The target was a LuxR-family regulatory protein from Thermoanaerobacteraceae.

Target sequence: MIIKLLAEKIATEYEKIVKEKEINEIKILALEVKGYRELNIAEALGIEVVTVRYHKIKIVEKLGLENIKEAVIKAIKLVLVNFD

Starting nanobody, numbered sequentially along the chain: QVQLVESGGGVVQTGDSLMLSCTVSGHTSSTGIVGWFRQTPRKQREFVAAIFWSIDKTIYGNSVKGRFTVSRDNAKNMVYLRMNSLKPEDTAVYFCAVIREDGDYYLGERYFDYWGQGTQVTVSS

This is the structural model for those sequences.
């Protein structure tokens, strides 16, 4: 329950800061926050693992970061700062 | 074991086009990414462009968007970089590289484990 609410808040905060929205990026970022491994993300979304990799790189690029771990941390911080 | 060899570098004039080639020998995974980087003296290698080996996706650095095109021919084990509208600022040694297969990944040089020896591109005024 709390993890599902966190995922919805993360999607909202990501959409506020990126100019070109992509639904798979939102879904992938939320699953990364939940600790899903790359193969399980691919299965959950019905796409190939290499396509998940492409979207992860685009998330990192759009946020101006170095890797997916930093993107996850930023997403969590944005939710915490804006939860009030 | 992955080996990479770049070719096609040379001296050209501002505004010219040039195509670089990269031969990729060895195993290339279905999640493989081949990248082009460039380096000037006293600077870290700058990301130029990348292409996914198994899907039709490419990524470009901001300084080359709209001028450079990366492509591949899997049957020939080749990746190409077509450079249009060249500027003196594009002068560099150009390297092709393959992304590491495990761990974290992104498009910085530290995430690429296999590198060619480079080919010089010089753009005159």
């Amino acid at each position: 329950m709390i993890i599902k609410l966190l995922a919805e808040k993360i999607a909202t905060e990501y959409e506020k800061i990126v100019k070109e929205k992509e639904i798979n990026e939102i879904k992938i970022l939320a699953l990364e926050v939940k600790g899903y491994r790359e193969l399980n993300i691919a299965e959950a979304l019905g796409i190939e693992v290499v396509t998940v990799r492409y979207h992860k790189i685009k998330i990192v690029e759009k946020l101006g970061l170095e890797n997916i771990k930093e993107a996850v941390i930023k997403a969590i911080k944005l939710v915490l700062v804006n939860f009030d | 074991q992955v080996q990479l060899v770049e070719s096609g570098g040379g001296v050209v004039q501002t505004g010219d086009s040039l195509m670089l080639s990269c031969t990729v020998s060895g195993h290339t995974s279905s999640t493989g990414i081949v990248g082009w980087f460039r380096q000037t003296p006293r600077k870290q290698r700058e990301f130029v462009a990348a292409i996914f080996w198994s899907i039709d996706k490419t990524i470009y650095g901001n300084s080359v968007k709209g001028r450079f095109t990366v492509s591949r021919d899997n049957a020939k084990n080749m990746v190409y970089l077509r450079m249009n509208s060249l500027k003196p600022e594009d002068t560099a040694v150009y390297f092709c590289a393959v992304i590491r297969e495990d761990g974290d990944y992104y498009l910085g040089e530290r995430y690429f484990d296999y590198w060619g020896q480079g080919t010089q591109v010089t753009v005159s005024s």

All structures, and every verdict on whether an edit strengthened, weakened or maintained binding, were computed rather than measured.

The first variant combined T31Y in CDR1, F52I in CDR2 and D104F in CDR3, and it greatly underperformed the starting design in silico. Originally, binder T31 lay against target V50 and R53 and hydrogen-bonded to the latter, F52 covered target V50 and Y54, and D104 formed a salt bridge with target K69. The variant could not be placed reliably on the target. Losing an aromatic face or a charge pair may have mattered, but the edits could not be separated. The starting design remained the reference, the best design so far and the basis for further edits.

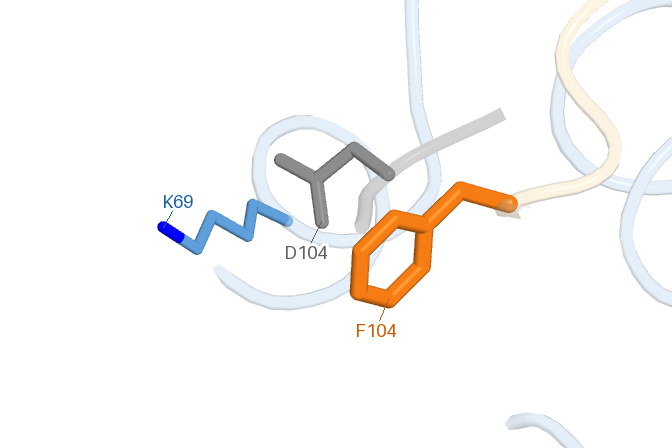
D104F near target K69, with the variant laid onto the earlier pose (old side chain gray, new one orange, target residues blue). Dashes in these pictures mark polar contacts in a single prediction; the discussion ignores those that don't recur across predictions.

With K57F in CDR2 and Y111R in CDR3, predicted binding was sharply reduced. Binder K57 had rested against target Y54, while Y111 had hydrogen-bonded to the backbone of target E66. A phenylalanine might in principle stack on a tyrosine, and an arginine pair with a glutamate, but no dependable model of the complex emerged to support either idea.

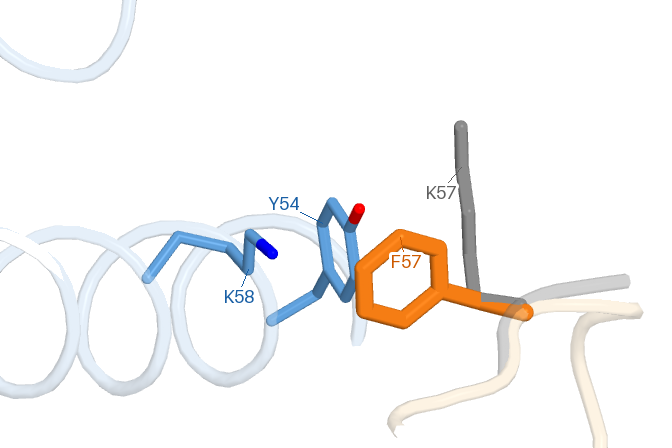
K57F beside target Y54 and K58, with the variant superimposed on the earlier pose.

T31I in CDR1, together with Y106G and R110N in CDR3, was computed to be favorable, and all three entered the reference. Each edit actually gave up contacts. Binder I31 made no lasting contact, G106 only grazed target I57 and E66 where the tyrosine had covered I57, V60, E61 and E66, and N110 lost the salt bridge to target E66. Binder Y105 also left target I57. In return, binder I59 gained packing against target K58 and E61, and binder K65 formed a salt bridge with E61. That redistribution may have outweighed the losses, though no single edit could be credited.

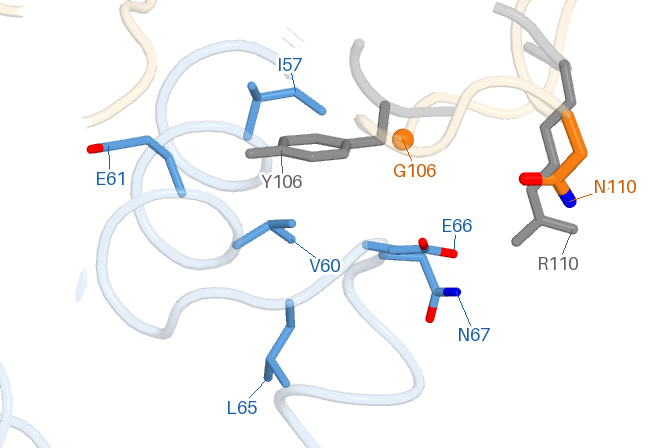
Y106G and R110N among target I57, V60, E61, E66 and N67.

The predicted effect of E101L in CDR3 was negative. Binder E101 had formed a salt bridge with target R53, whereas the leucine offered only a backbone hydrogen bond to it. Binder Y105 regained its contact with target I57, but this apparently did not make up for leaving the arginine without its acidic partner.

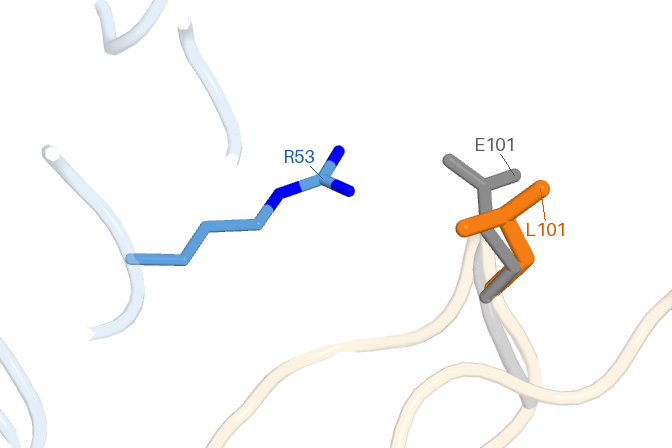
E101L next to target R53.

I33L in CDR1 improved predicted binding and was carried forward. Neither side chain touched the target consistently. Elsewhere, binder Y105 settled back onto target I57, while binder I59 lost target Y54 and K58. The differently branched side chain may have adjusted how the neighboring loops sat, but the contacts gave no direct explanation.

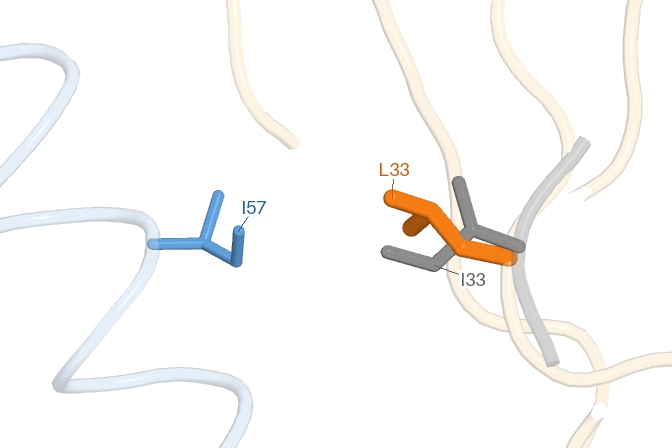
I33L shown with target I57.

A variant carrying L33A in CDR1 with E101D and D104P in CDR3 underperformed in silico. Binder positions 33 and 104 had no persistent contacts before or after. D101 kept the backbone hydrogen bond to target R53 but lost the salt bridge, plausibly because aspartate is one methylene shorter than glutamate. Binder I59 recovered target Y54 and K58. The result echoed E101L, although alanine or proline could also have disturbed loop shape.

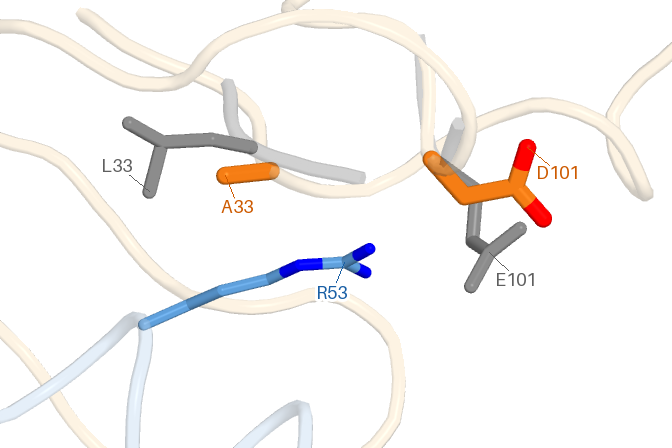
E101D and L33A shown with target R53.

The CDR2 pair F52Y and I55D was computed to be strongly unfavorable. In the reference, binder F52 nestled against target V50, R53 and Y54, and I55 also leaned on V50. Both edits brought polar groups to this largely nonpolar patch of helix, a possible reason why the variant had no credible binding mode.

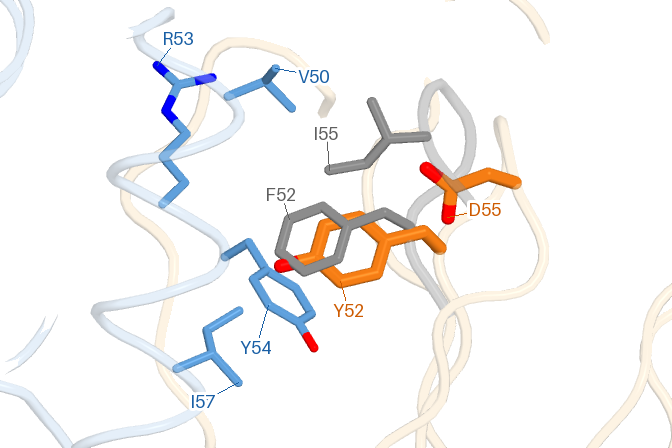
F52Y and I55D facing target V50, R53, Y54 and I57.

N110R, which restored the original CDR3 arginine, left predicted binding essentially unchanged and was not kept. Binder N110 had no stable contact, while R110 rebuilt the salt bridge with target E66. A charge pair on a surface loop can gain little more than it pays in lost hydration, which may have been the case here.

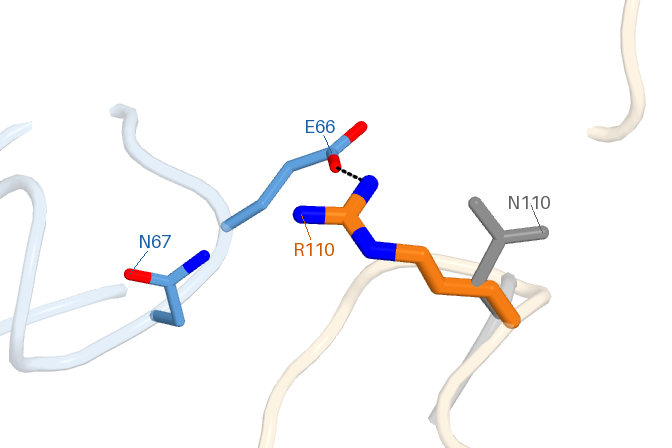
N110R near target E66 and N67.

On its own, I55D greatly reduced predicted binding. Binder I55 had made a hydrophobic contact with target V50, and with aspartate in its place the complex could not be modelled with confidence. A valine offers a carboxylate neither a countercharge nor a side-chain hydrogen bond, so the mismatch was a likely cause. This edit was enough to account for the earlier result with F52Y, leaving the tyrosine's own effect unknown.

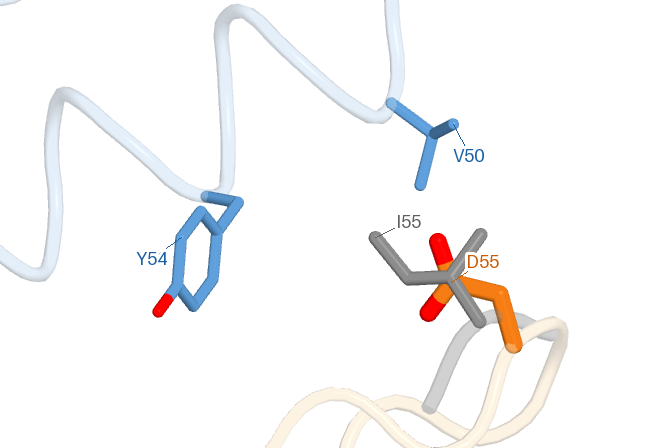
I55D beside target V50 and Y54.

F52Y was then paired with Y111Q in CDR3, and the predicted effect was strongly negative. Binder F52 had contacted target V50, R53 and Y54, while Y111 both packed against and hydrogen-bonded to target N67. No trustworthy arrangement was found for the variant. The added hydroxyl at 52 may have fitted poorly, or the ring at 111 may have been missed.

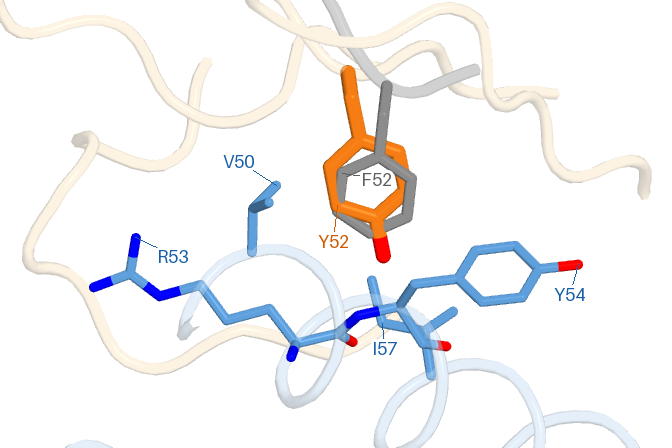
F52Y among target V50, R53, Y54 and I57.

Made together in CDR3, G106Y and N110R outperformed the reference in silico, and both were adopted. Where binder G106 had only skimmed target I57 and E66, Y106 packed against target V60, N67 and I68 and hydrogen-bonded to the I68 backbone, a different seat from the one it had occupied at the start. R110 merely brushed target E66 and N67. Binder F52 gained target I57 and binder I59 regained target Y54, while the contacts of I59 and K65 with target E61 disappeared, as did the backbone hydrogen bond from E101 to target R53. Since N110R alone had been neutral, the gain pointed to the tyrosine, at least with R110 present.

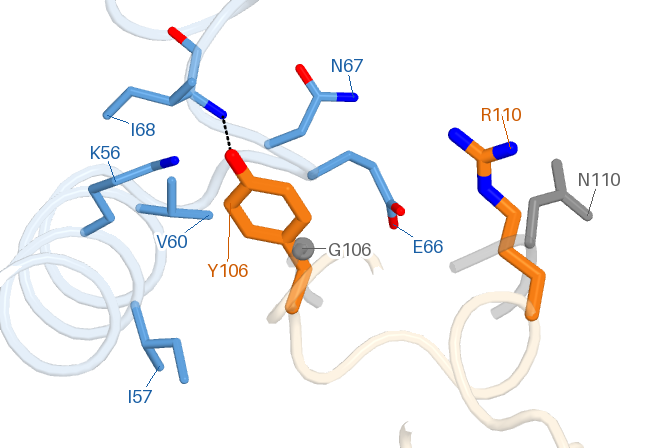
G106Y and N110R with target V60, E66, N67 and I68.

Predicted binding was reduced by F52I in CDR2 with Y106S in CDR3. Binder F52 had spanned target V50, R53, Y54 and I57, but isoleucine reached only Y54. S106 lost target V60 and I68, making just glancing contact with E66 and N67. Binder L33 picked up target I57, and binder I59 and K65 returned to target E61, yet these gains seemingly could not replace two aromatic rings.

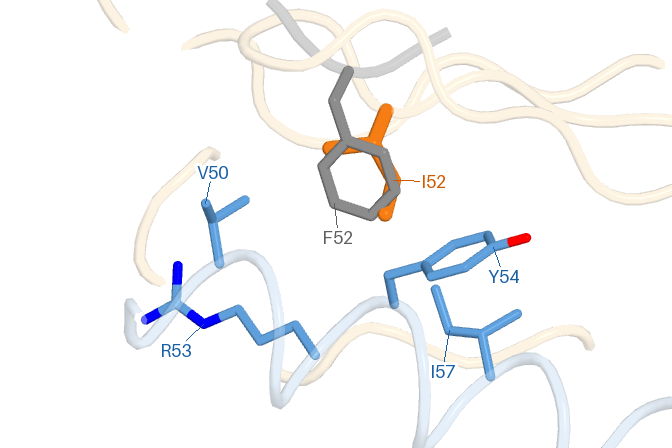
F52I opposite target V50, R53, Y54 and I57.

The combination of K57L and Y106N was computed to be highly unfavorable. Binder L57 still lay on target Y54, as the lysine had. N106 kept the contact with target N67 and the hydrogen bond to the I68 backbone, but no longer packed against V60 or I68. The binder also shifted, taking F52 off target I57 and I55 off target V50. This suggested that the hydrogen bond was insufficient without the ring, though K57L may have contributed.

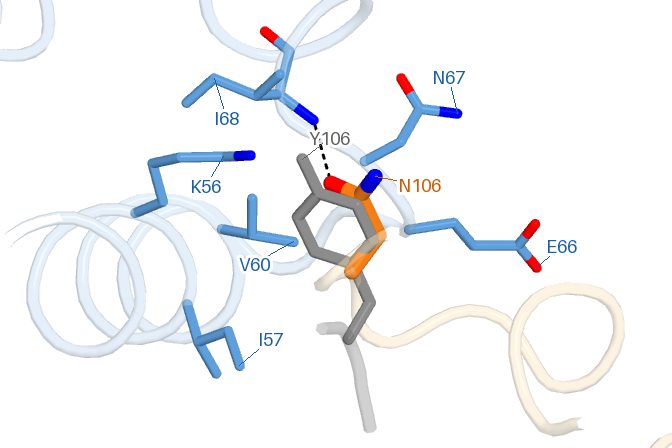
Y106N near target V60, N67 and I68.

F52W and K57V, both in CDR2, underperformed by a wide margin in silico. Binder F52 and K57 had shared target Y54, with F52 also covering target V50, R53 and I57, and the variant's position on the target was uncertain. Tryptophan may have been too bulky for that site, or valine too short to replace the lysine.

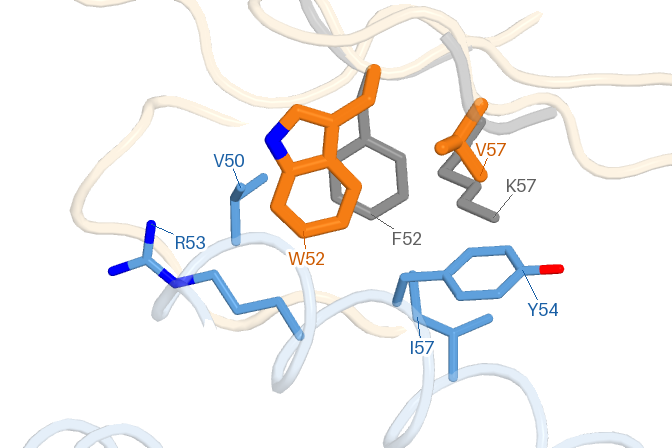
F52W and K57V at target V50, R53, Y54 and I57, with the variant overlaid on the earlier pose.

Another CDR2 pair, F52L and I59G, had a large negative predicted effect. Binder F52 and I59 had both pressed against target Y54 and I57. No reliable complex was obtained, but shrinking one side chain and removing the other would be expected to strip much of the nonpolar cover from this helix face.

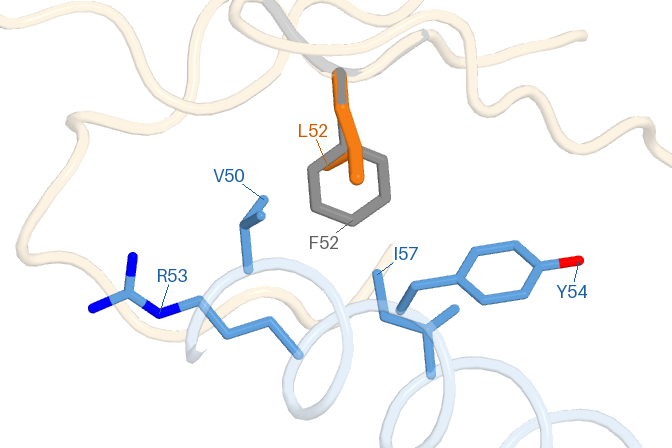
F52L by target V50, R53, Y54 and I57, with the variant placed on the earlier pose.

When K57F was combined with Y106F, predicted binding fell steeply. Binder K57 had lain along target Y54, and Y106 had hydrogen-bonded to the backbone of target I68. Phenylalanine retained the ring at 106 without its hydroxyl, but the new contacts could not be determined. Because K57F had already appeared in a strongly unfavorable variant, the loss could not be pinned on the missing hydroxyl.

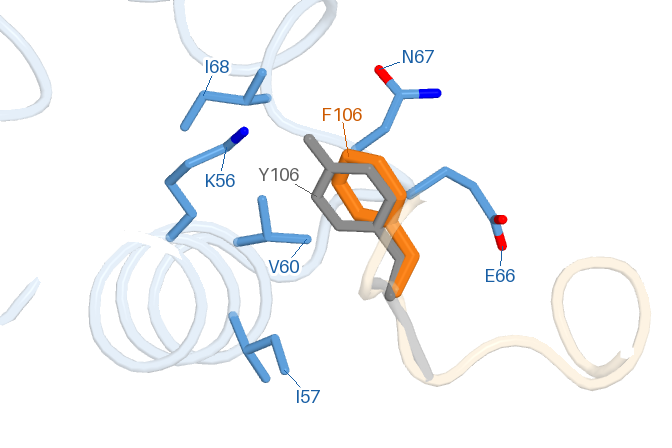
Y106F near target V60, N67 and I68, with the variant superimposed on the earlier pose.

I55E and T58A in CDR2, along with Y106G in CDR3, were computed to be very unfavorable. Binder I55 had sat against target V50, T58 had hardly reached target Y54, and Y106 had occupied the site at target V60, N67 and I68. The variant yielded no convincing placement. An acid at 55 recalled I55D, and glycine at 106 undid an earlier gain, so either could have been responsible. The role of T58A was unresolved.

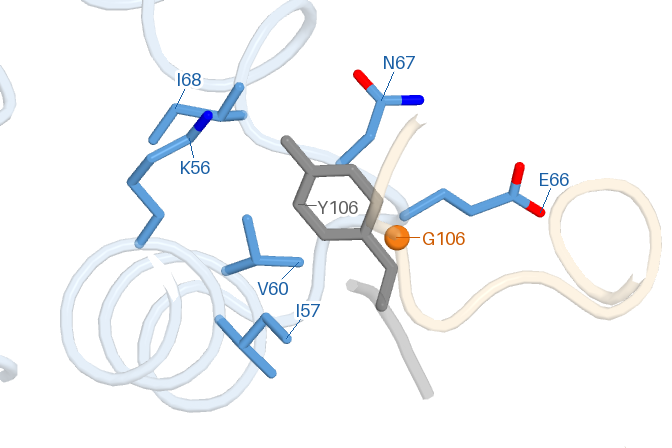
Y106G shown with target V60, N67 and I68.

The CDR3 edits Y105F and Y111W severely reduced predicted binding. Binder Y105 had packed against target R53 and I57, and Y111 had hydrogen-bonded to target N67. Although both replacements were aromatic, the variant had no well-defined binding mode. The loss of either hydroxyl, or the larger ring at 111, might have been the cause.

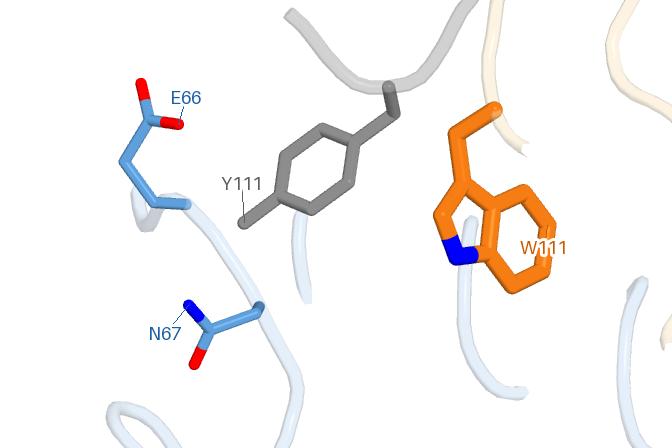
Y111W beside target E66 and N67, with the variant laid onto the earlier pose.

As a single edit, Y106T underperformed heavily in silico. Binder T106 retained only the contact with target N67, losing the packing on V60 and I68 and the backbone hydrogen bond. Binder L107 also came away from target E61. Threonine carries a hydroxyl but probably lacked the reach and surface to fill this site. Glycine had been tolerated here earlier, though in designs with a different set of supporting contacts.

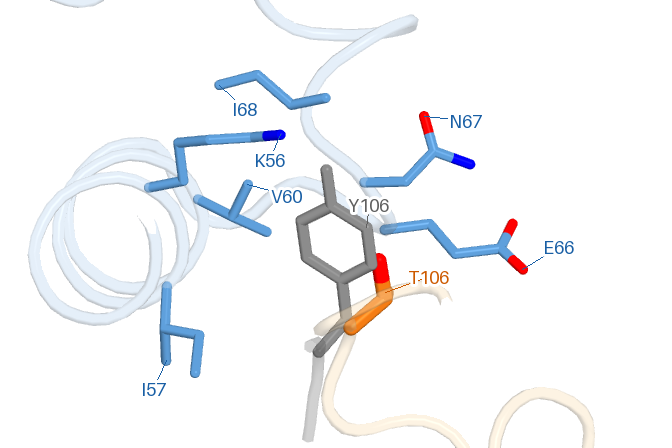
Y106T next to target V60, N67 and I68.

The best design overall was the reference established by G106Y and N110R: QVQLVESGGGVVQTGDSLMLSCTVSGHTSSIGLVGWFRQTPRKQREFVAAIFWSIDKTIYGNSVKGRFTVSRDNAKNMVYLRMNSLKPEDTAVYFCAVIREDGDYYLGERYFDYWGQGTQVTVSS

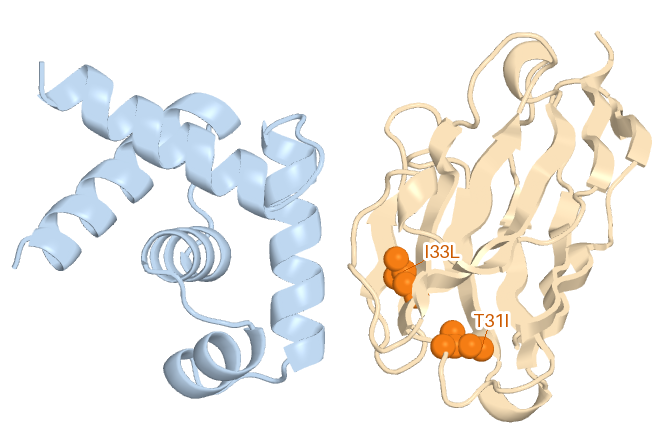
The whole final complex, with the target pale blue, the binder pale orange and the side chains that differ from the start as orange spheres.

This design far outperformed the starting nanobody in silico, and its interface was predicted with confidence. Because positions 106 and 110 had reverted, it differed from the start only by T31I and I33L. Neither CDR1 residue made a lasting target contact when introduced, so their benefit was probably indirect, perhaps through the way CDR2 and CDR3 were presented.

The predictions favored a binder that covered the target helix at V50, R53, Y54 and I57 with closely fitting, mostly nonpolar side chains. In CDR2 that meant phenylalanine at 52, isoleucine at 55 and 59, and the long lysine chain at 57 against target Y54. In CDR3, Y105 and L107 added packing around target I57, and glutamate at 101 supplied the charge and reach to pair with target R53. Toward the adjoining target loop, the predictions favored tyrosine at 106, packed on target V60, N67 and I68 and hydrogen-bonded to the I68 backbone, with Y111 bonding to target N67. Single edits supported the preferences at 55, 101 and 106, whereas the other interface preferences rested on combined edits or modelled contacts alone.

The clearest things to avoid, by these predictions, were an acid facing target V50, loss of the charge pair with target R53, and a small residue at 106 once the tyrosine had settled against target I68. Every variant that altered binder F52, K57 or Y111 also fared worse, though always alongside other edits. Adding a salt bridge to target E66 brought no computed benefit by itself.